# A nanobody against an acyl carrier protein from Naegleria

A protein surface that mixes hydrocarbon with amides and charges poses a double problem: a binder must cover the nonpolar patches while replacing the hydrogen bonds that neighbouring polar groups would otherwise make with water. The target here, an acyl carrier protein from Naegleria, presents such a surface to a nanobody. All structures and binding changes described are a computational model's predictions, not experimental observations.

Target sequence: MLNRLARASRGIHHQISTPLIINQTRFYSNSPSYPKNVIEQKVIEILTKHDNIKTTPTGTSHLVKDLGLDSLDSAEIIHEVENEFVLEINDDVAFQLQSVPQIVEFVYKETHHH

Starting nanobody: EVQLVESGGGLVQPGGSLRLSCTTSTSLSSIDVMGWYRQAPGKQRELVASIWSSGIINYADSMKGRFTISRDNARNTVFLEMNNLTTEDTAVYYCNALRFVPGGPHPSYWGQGTQVTVSS

Modelled complex:
């Protein structure tokens, strides 16, 4: 999925087809190791764009209690988190991700595995 | 591998209280989320409460402030204090331990369960 119409300032894509380009763009090997505040911003953006949100999401929002999401909405949010951060979130983990802080904590641990 | 042993279930009258315990074979600090689930006959297993190593606590809305989850790291034990019990709380209660393993499956471990029966 490529919607790069006004990406004139991007300049990365053409170098990816060779080992040198891969080295220059190492960001594509795994999900980047974002600090927690950046992860939080991205999670809030995902929530803000979701159709069934009842209130404005914040860094402390609970998906059900604060944002009014049902189980289907929550599953869709988790799927979007998987796509954004290039993660796999099995059902046992997904069931525990009920708030922005919990999603941020999980994503942070998953993307900072040293 | 984490082994979990639940205890504290039993028969109780409506309005009564029970305290469930779940003892783990490893340090609680090595477990990312401890949880209590329950399954009534003919129903799917549902989350009751969970406590994260970071201290974040979740309760299912159906518990309405009647249940409290807590932990004792020195004893590797997680508790579920249940008050004002009704017949709808009758179920097998399971302890669950969840570990976040970056890049791999996130294994979850279950106890055998302890029966709670609320009956007059």
């Amino acid at each position: 999925m490529l919607n790069r119409l006004a990406r004139a300032s991007r300049g990365i894509h053409h170098q990816i087809s060779t080992p040198l380009i891969i080295n220059q763009t190492r960001f594509y090997s795994n999900s980047p190791s974002y600090p927690k505040n950046v992860i939080e911003q991205k999670v809030i953006e995902i929530l803000t764009k979701h159709d069934n949100i009842k209130t404005t999401p914040t860094g402390t929002s609970h998906l059900v209690k604060d944002l009014g999401l049902d189980s289907l909405d929550s599953a869709e949010i988790i799927h979007e988190v998987e796509n954004e951060f290039v993660l796999e979130i099995n059902d046992d983990v997904a069931f525990q991700l009920q708030s922005v802080p919990q999603i941020v904590e999980f994503v942070y641990k998953e993307t900072h595995h040293h | 591998e984490v082994q979990l042993v639940e205890s504290g279930g039993g028969l109780v009258q409506p309005g009564g209280s029970l305290r469930l315990s779940c003892t783990t074979s490893t340090s609680l600090s090595s477990i990312d989320v401890m949880g209590w689930y329950r399954q009534a006959p003919g129903k799917q297993r549902e989350l009751v409460a969970s406590i994260w190593s970071s201290g974040i606590i979740n309760y299912a809305d159906s518990m309405k402030g009647r249940f409290t989850i807590s932990r004792d790291n020195a004893r590797n034990t997680v508790f579920l204090e249940m008050n004002n019990l009704t017949t709808e709380d009758t179920a097998v209660y399971y302890c669950n331990a969840l570990r976040f393993v970056p890049g791999g499956p996130h294994p979850s471990y279950w106890g055998q369960g302890t029966q709670v029966t609320v009956s007059s």

Residues are numbered sequentially along each chain, without an antibody numbering scheme. The site is largely helical. The nanobody's second binding loop, CDR2, lies against target Q96, Q102 and E105, while CDR3 covers target D92, V93 and F106, and CDR1 reaches target Q96 and K109. Each mutant is made from, and compared with, the best design so far, called the baseline. All mutations are in the binder.

## The binding loops over the target's helices

The first mutation, S53Q, lengthens a CDR2 serine that only grazes target E105 and K109. It is predicted to be advantageous, and Q53 enters the baseline. The glutamine forms no persistent contact with the target in this model, so the contacts leave the gain unexplained.

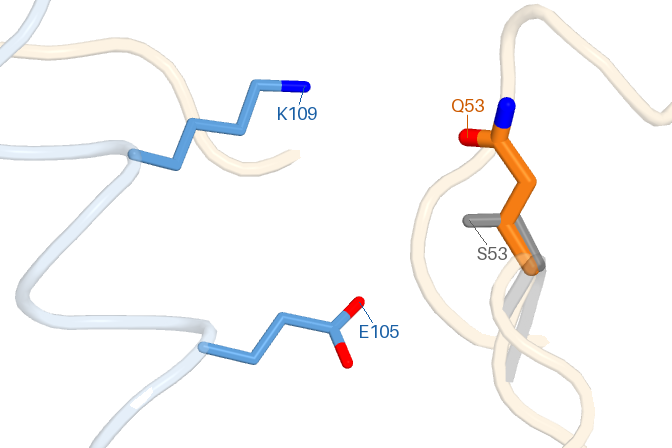
Binder mutation S53Q beside target E105 and K109, with the old side chain in gray, the new one in orange and target residues in blue. Each close-up shows one of several predicted models, with close polar atoms joined by dashes; the description keeps to bonds found in a majority of the models.

F100D puts aspartate in place of a CDR3 phenylalanine that rests against target V93, F106 and K109. The mutant is predicted to bind far worse, and no reliable bound arrangement emerges. Valine, phenylalanine and the hydrocarbon stem of lysine offer a nonpolar surface, which a short carboxylate probably cannot cover and where it would lose its water with little compensation.

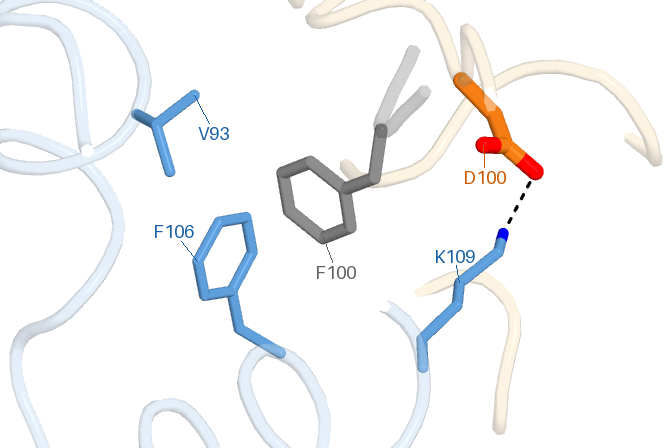
Binder mutation F100D with target V93, F106 and K109.

The next mutant combines D32N, L98F and F100I. In the baseline, binder D32 forms a salt bridge with target K109, binder L98 touches target D92 and V93, and binder F100 covers the adjoining nonpolar patch. The combination scores far below the baseline, and its position on the target is uncertain. Removing a charge and reshaping two packing side chains could each contribute, and their effects cannot be separated.

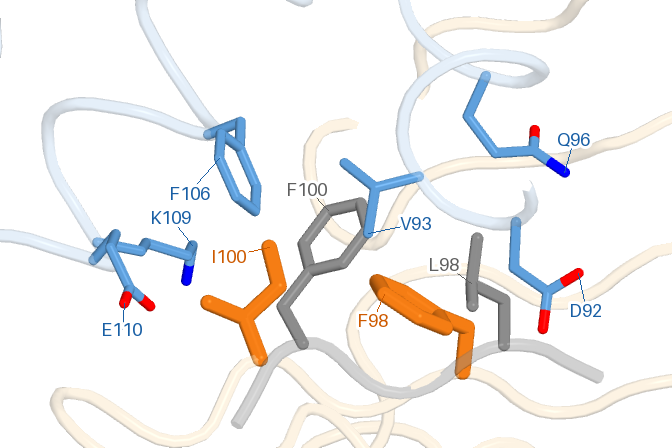
Binder mutations F100I and L98F among target D92, V93, Q96, F106, K109 and E110.

W52E replaces the CDR2 tryptophan that spreads across target Q96, L97, Q102 and E105. It is predicted to be severely damaging, leaving no well-defined complex. Glutamate lacks the broad face of the indole ring and would probably bring a negative charge close to target E105.

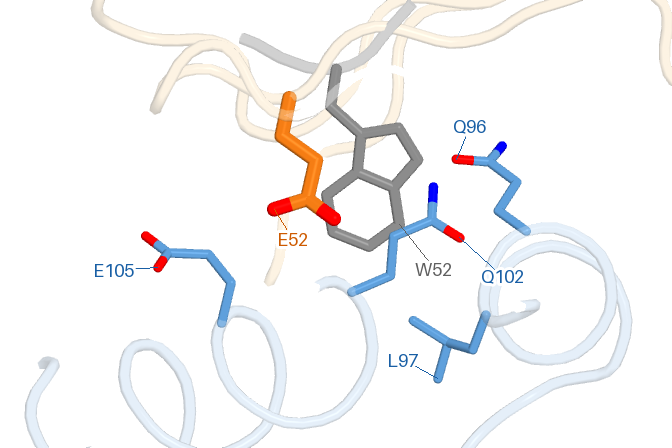
Binder mutation W52E with target Q96, L97, Q102 and E105.

W52D substitutes the shorter acid for the same tryptophan. This mutant is also expected to be a much weaker binder, again without a dependable pose. Both results fit a need for broad packing, an aversion to negative charge, or both. The baseline keeps W52.

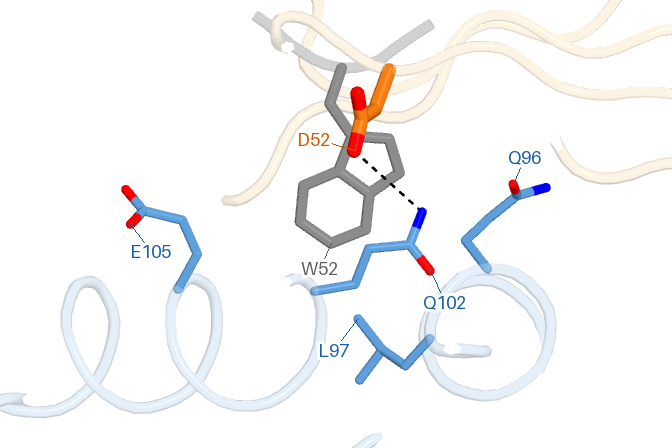
Binder mutation W52D with target Q96, L97, Q102 and E105.

N58S, L98I and F100W are introduced together. Binder N58 hydrogen-bonds to target Q98 and Q102, while binder L98 and F100 share the surface around target V93. The mutant underperforms in silico. Binder S58 only brushes the former hydrogen-bond partners, I98 retains target D92, and W100 lies against target E105, F106 and K109. Neither CDR3 replacement covers target V93, so lost packing and lost hydrogen bonds are both plausible causes.

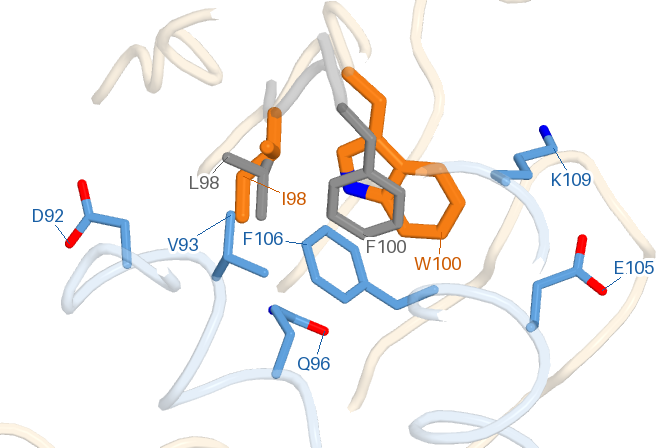
Binder mutations F100W and L98I among target D92, V93, Q96, E105, F106 and K109.

## Small side chains facing target Q96 and D92

V33M, S50T and S108A alter three compact residues. Binder V33 leans on target Q96, binder S50 hydrogen-bonds to that same glutamine, and binder S108 hydrogen-bonds to target D92. The mutant is predicted to bind much worse and cannot be placed with confidence. Extra bulk may crowd target Q96, and alanine has no hydroxyl to offer target D92, but no single mutation can be blamed.

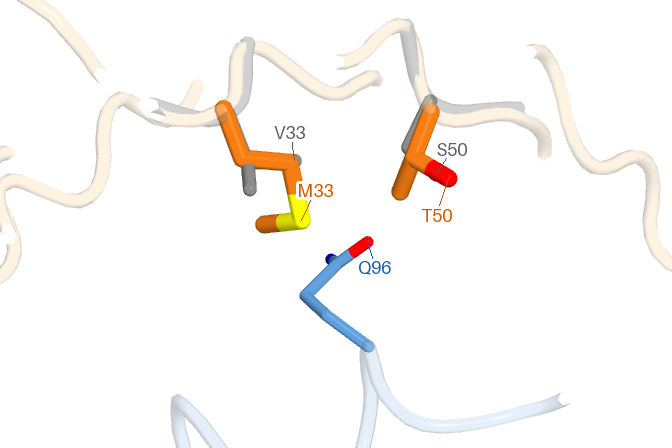
Binder mutations V33M and S50T around target Q96, with the mutant laid onto the baseline's pose.

S50R, G103Q and S108L change the same two serines, along with a CDR3 glycine whose backbone hydrogen-bonds to target E110. This mutant scores far below the baseline, with no trustworthy geometry to inspect. Arginine may be too large for the space beside target Q96, and leucine cannot preserve the side-chain bond to target D92. The two triple mutants suggest that at least one serine matters, although neither isolates it.

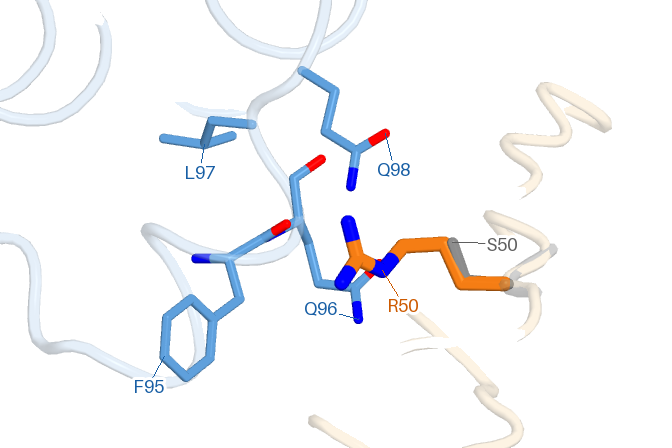
Binder mutation S50R near target F95, Q96, L97 and Q98, with the mutant laid onto the baseline's pose.

## The polar border of target V93 and F106

H106Q exchanges a CDR3 histidine that sits against target V93 and F106 for glutamine. The mutant is predicted to bind far better and becomes the baseline. Binder Q106 preserves that packing, hydrogen-bonds to the target backbone at E88 and N90, and both touches and hydrogen-bonds to target E110. Its own backbone also bonds to target N90.

The rest of the loop adjusts: target E110 loses a backbone hydrogen bond from binder G103 but gains one from V101, as well as packing from F100, and binder P102 meets target H112. The likely advantage is that a flexible amide, able to donate and accept hydrogen bonds at once, satisfies the polar border while still covering the nonpolar patch.

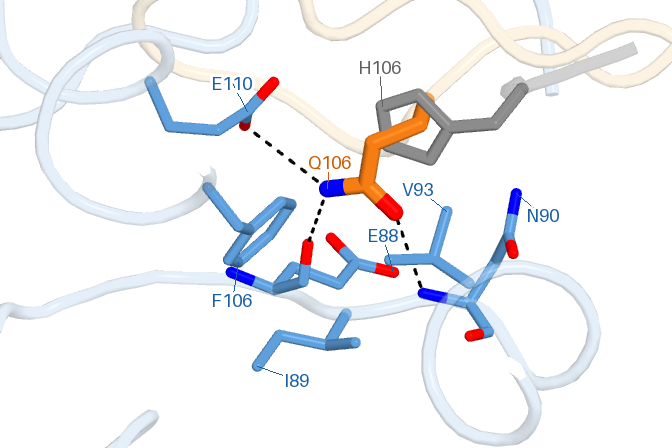
Binder mutation H106Q with target E88, I89, N90, V93, F106 and E110.

D32Y replaces the CDR1 aspartate that pairs with target K109. It is predicted to be highly damaging, and the model settles on no convincing complex. Loss of the salt bridge is a likely cause, perhaps compounded by the bulk of the ring.

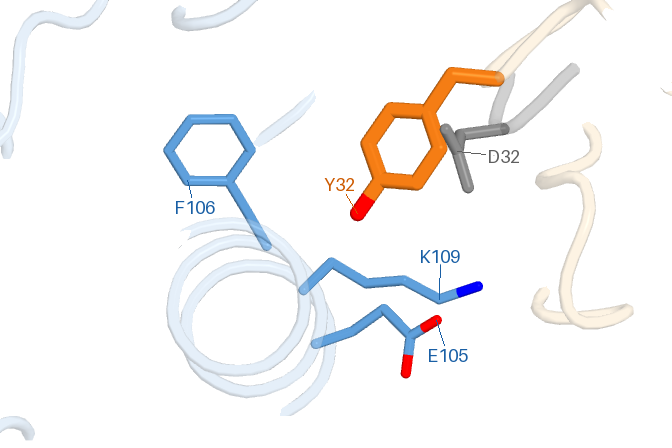
Binder mutation D32Y near target E105, F106 and K109.

## The flank of CDR2 and the tip of CDR3

I57T changes a CDR2 isoleucine with no lasting target contact. It is predicted to be tolerated, with no clear gain, and the baseline retains I57. Threonine also stays clear of the target, and a new hydrogen bond from neighbouring binder N58 to target Q96 brings no evident benefit.

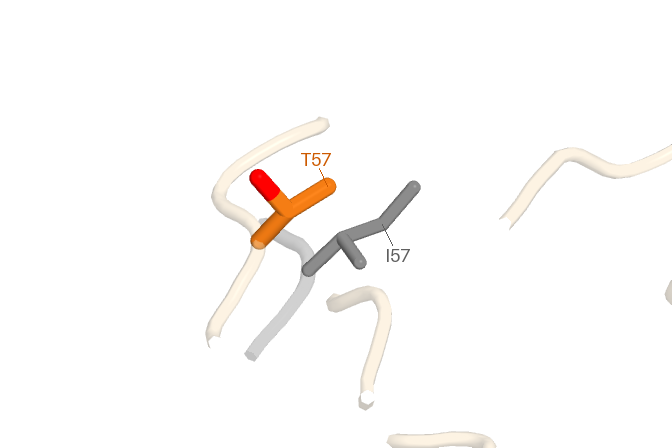
Binder mutation I57T, with no target residue close enough to be drawn.

I56L, V101G and P102R span two loops. Binder I56 touches target Q102, the backbone of binder V101 hydrogen-bonds to target E110, and binder P102 rests on target H112 and H113. The mutant outperforms the baseline in silico, and all three mutations are carried forward.

Binder L56 reaches target P101 as well as Q102, G101 keeps the backbone bond, and R102 merely skims target H114. Binder N58 gains hydrogen bonds to the side chain and backbone of target Q96, while target E110 loses its packing with binder F100 and a backbone-to-backbone bond with binder G103. A better-seated CDR2 may outweigh the losses in CDR3, but the credit belongs to the set.

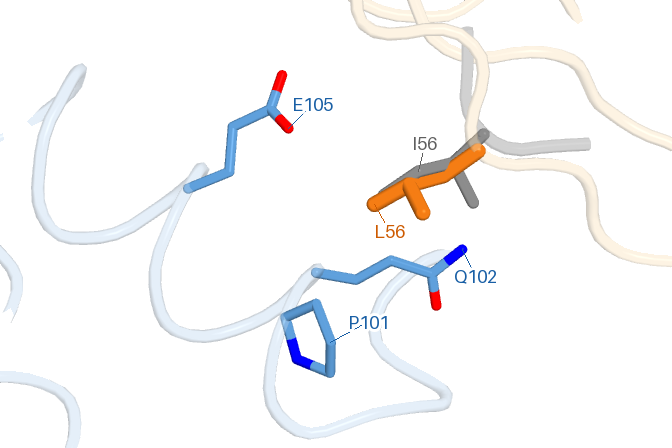
Binder mutation I56L with target P101, Q102 and E105.

P105V replaces a CDR3 proline in glancing contact with target Y28. The mutant scores level with the baseline and is not adopted. Valine makes only a marginal contact with target E110, suggesting that neither side chain contributes much.

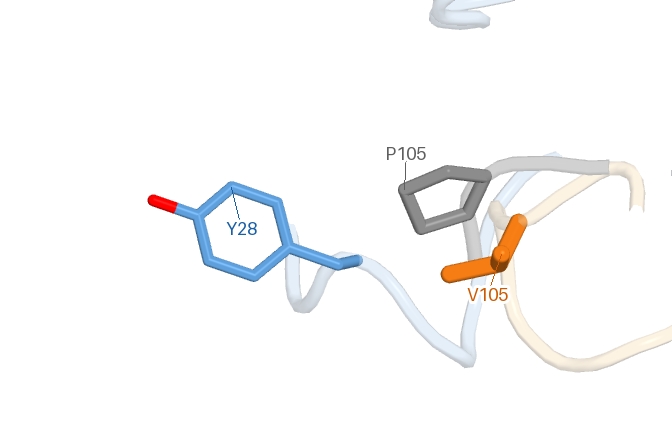
Binder mutation P105V beside target Y28.

G103D adds a carboxylate where glycine lightly touches target Y28, H113 and H114. It is predicted to be tolerated, and the baseline is unchanged. The aspartate approaches target R26 without forming a salt bridge, a reminder that nearby opposite charges need not make a useful pair.

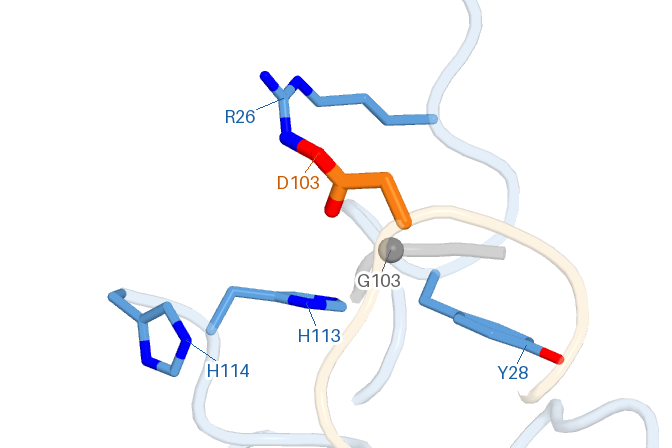
Binder mutation G103D with target R26, Y28, H113 and H114.

## The helical face and its edges

L98I, now alone, shifts the branch point of the side chain that lies against target D92 and V93. The mutant is predicted to bind about as well as the baseline, which keeps leucine. Isoleucine preserves both contacts. The earlier decline with N58S, L98I and F100W therefore more likely reflects the other mutations or their combination, although the baseline has since changed.

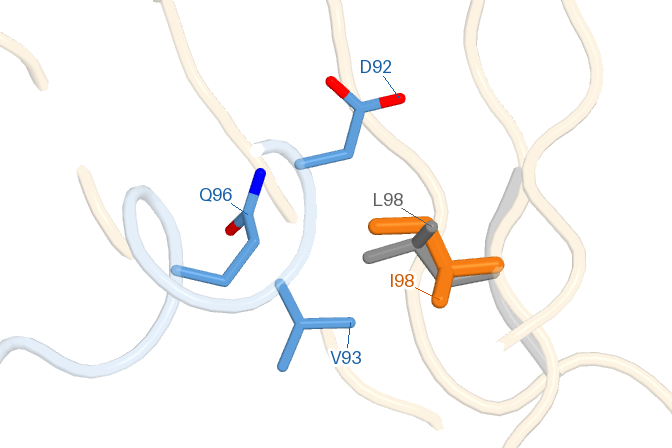
Binder mutation L98I with target D92, V93 and Q96.

D32Y recurs on the current baseline, where the aspartate still pairs with target K109. The mutant is expected to be a far weaker binder. This time its contacts can be read: tyrosine lies against target V93 and F106 and hydrogen-bonds to target E110, and binder L56 gains contact with target E105. However, the salt bridge is gone, binder F100 leaves target K109, and binder Q106 loses its hold on target E110. The ring appears to gain its contacts at the expense of more valuable ones.

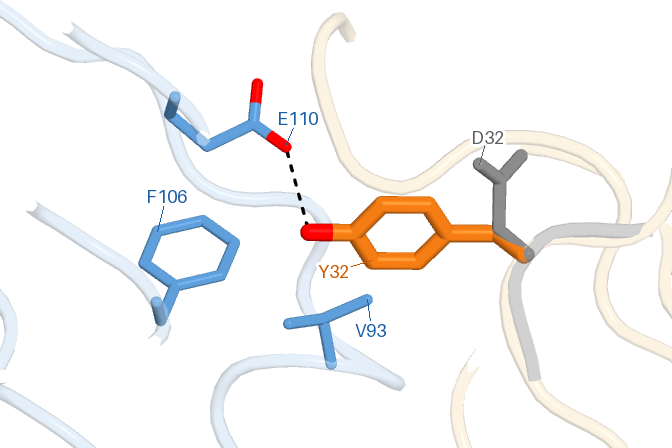
Binder mutation D32Y with target V93, F106 and E110, with the old binder laid onto the new pose.

G103E places a longer acid at the glycine that skirts target Y28, H113 and H114. It is predicted to be neutral and is not retained. Glutamate finds no stable partner and probably remains in water, where its charge costs little.

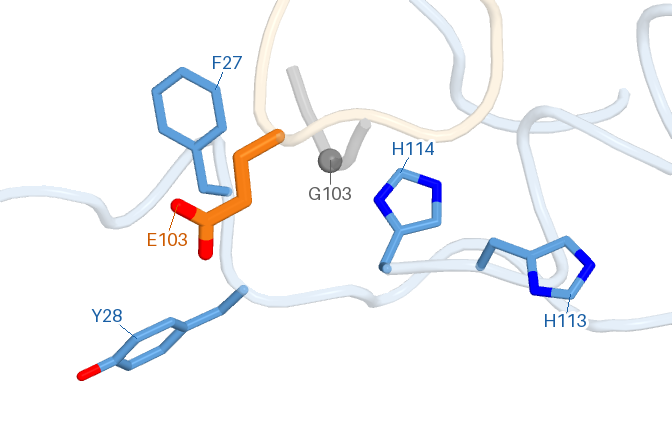
Binder mutation G103E near target F27, Y28, H113 and H114.

Q53S and L56I restore two starting residues, accompanied by G101L. In the baseline, binder Q53 now hydrogen-bonds to target K109, L56 covers target P101 and Q102, and the G101 backbone bonds to target E110. The mutant is predicted to bind worse. All three replacements keep those contacts, but binder N58 loses its hydrogen bonds to target Q96 and its packing against target Q98. This suggests an indirect effect on how CDR2 sits, which cannot be assigned to one mutation.

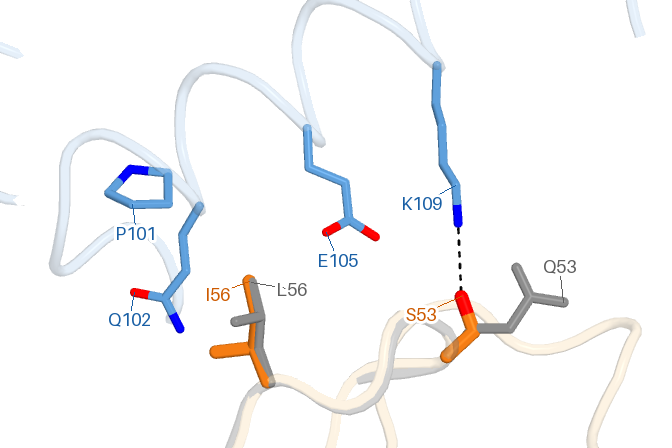
Binder mutations L56I and Q53S with target P101, Q102, E105 and K109, with the old binder laid onto the new pose.

R102I removes the charge from a CDR3 residue that just reaches target H114. The mutant scores on a par with the baseline, so arginine stays. Isoleucine makes similarly faint contact with target H113, which suggests that the arginine's charge is not the source of the earlier three-mutation gain.

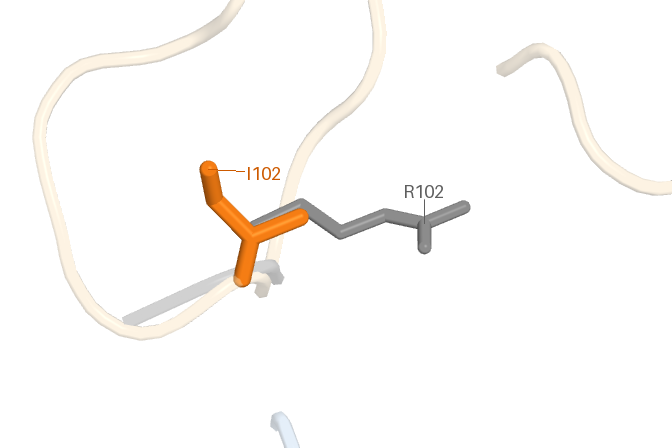
Binder mutation R102I, with no target residue near enough to appear.

## The interface as a whole

The best design carries S53Q, I56L, V101G, P102R and H106Q. It is predicted to bind far better than the starting nanobody, and its interface is modelled with confidence.

Final sequence: EVQLVESGGGLVQPGGSLRLSCTTSTSLSSIDVMGWYRQAPGKQRELVASIWQSGLINYADSMKGRFTISRDNARNTVFLEMNNLTTEDTAVYYCNALRFGRGGPQPSYWGQGTQVTVSS

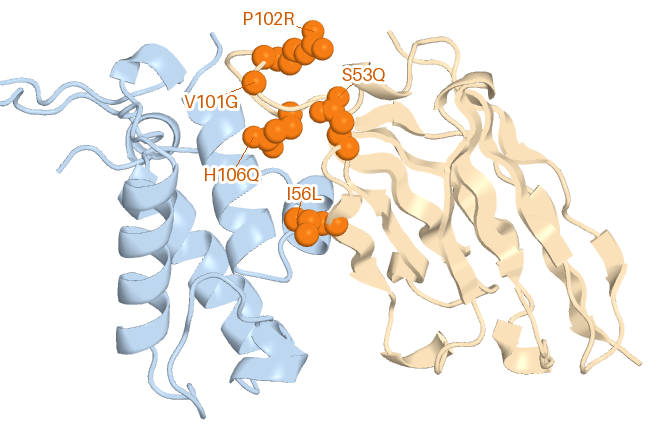
The final complex, with the target in pale blue, the binder in pale orange and the side chains that differ from the start as orange spheres.

The predictions favor aromatic packing bordered by well-placed polar groups. Binder W52 supplies a broad ring across target Q96, L97, Q102 and E105, and binder F100 covers target V93, F106 and K109, helped by leucine or isoleucine at binder position 98. Beside them, the favored residues are aspartate at binder position 32, paired with target K109, and glutamine at binder position 106, linking the target's E88 and N90 backbone to its E110.

Glutamine is also favored at binder position 53. Support for binder L56 and N58, and for keeping V33, S50 and S108, is less direct because it comes from combined mutations. Binder positions 57, 102, 103 and 105 accept the single substitutions tried, with little predicted effect. The changes to avoid, according to the predictions, are acids in place of binder W52 or F100, tyrosine in place of the salt-bridging D32, and combinations that enlarge the side chains facing target Q96 while removing the hydroxyl that meets target D92.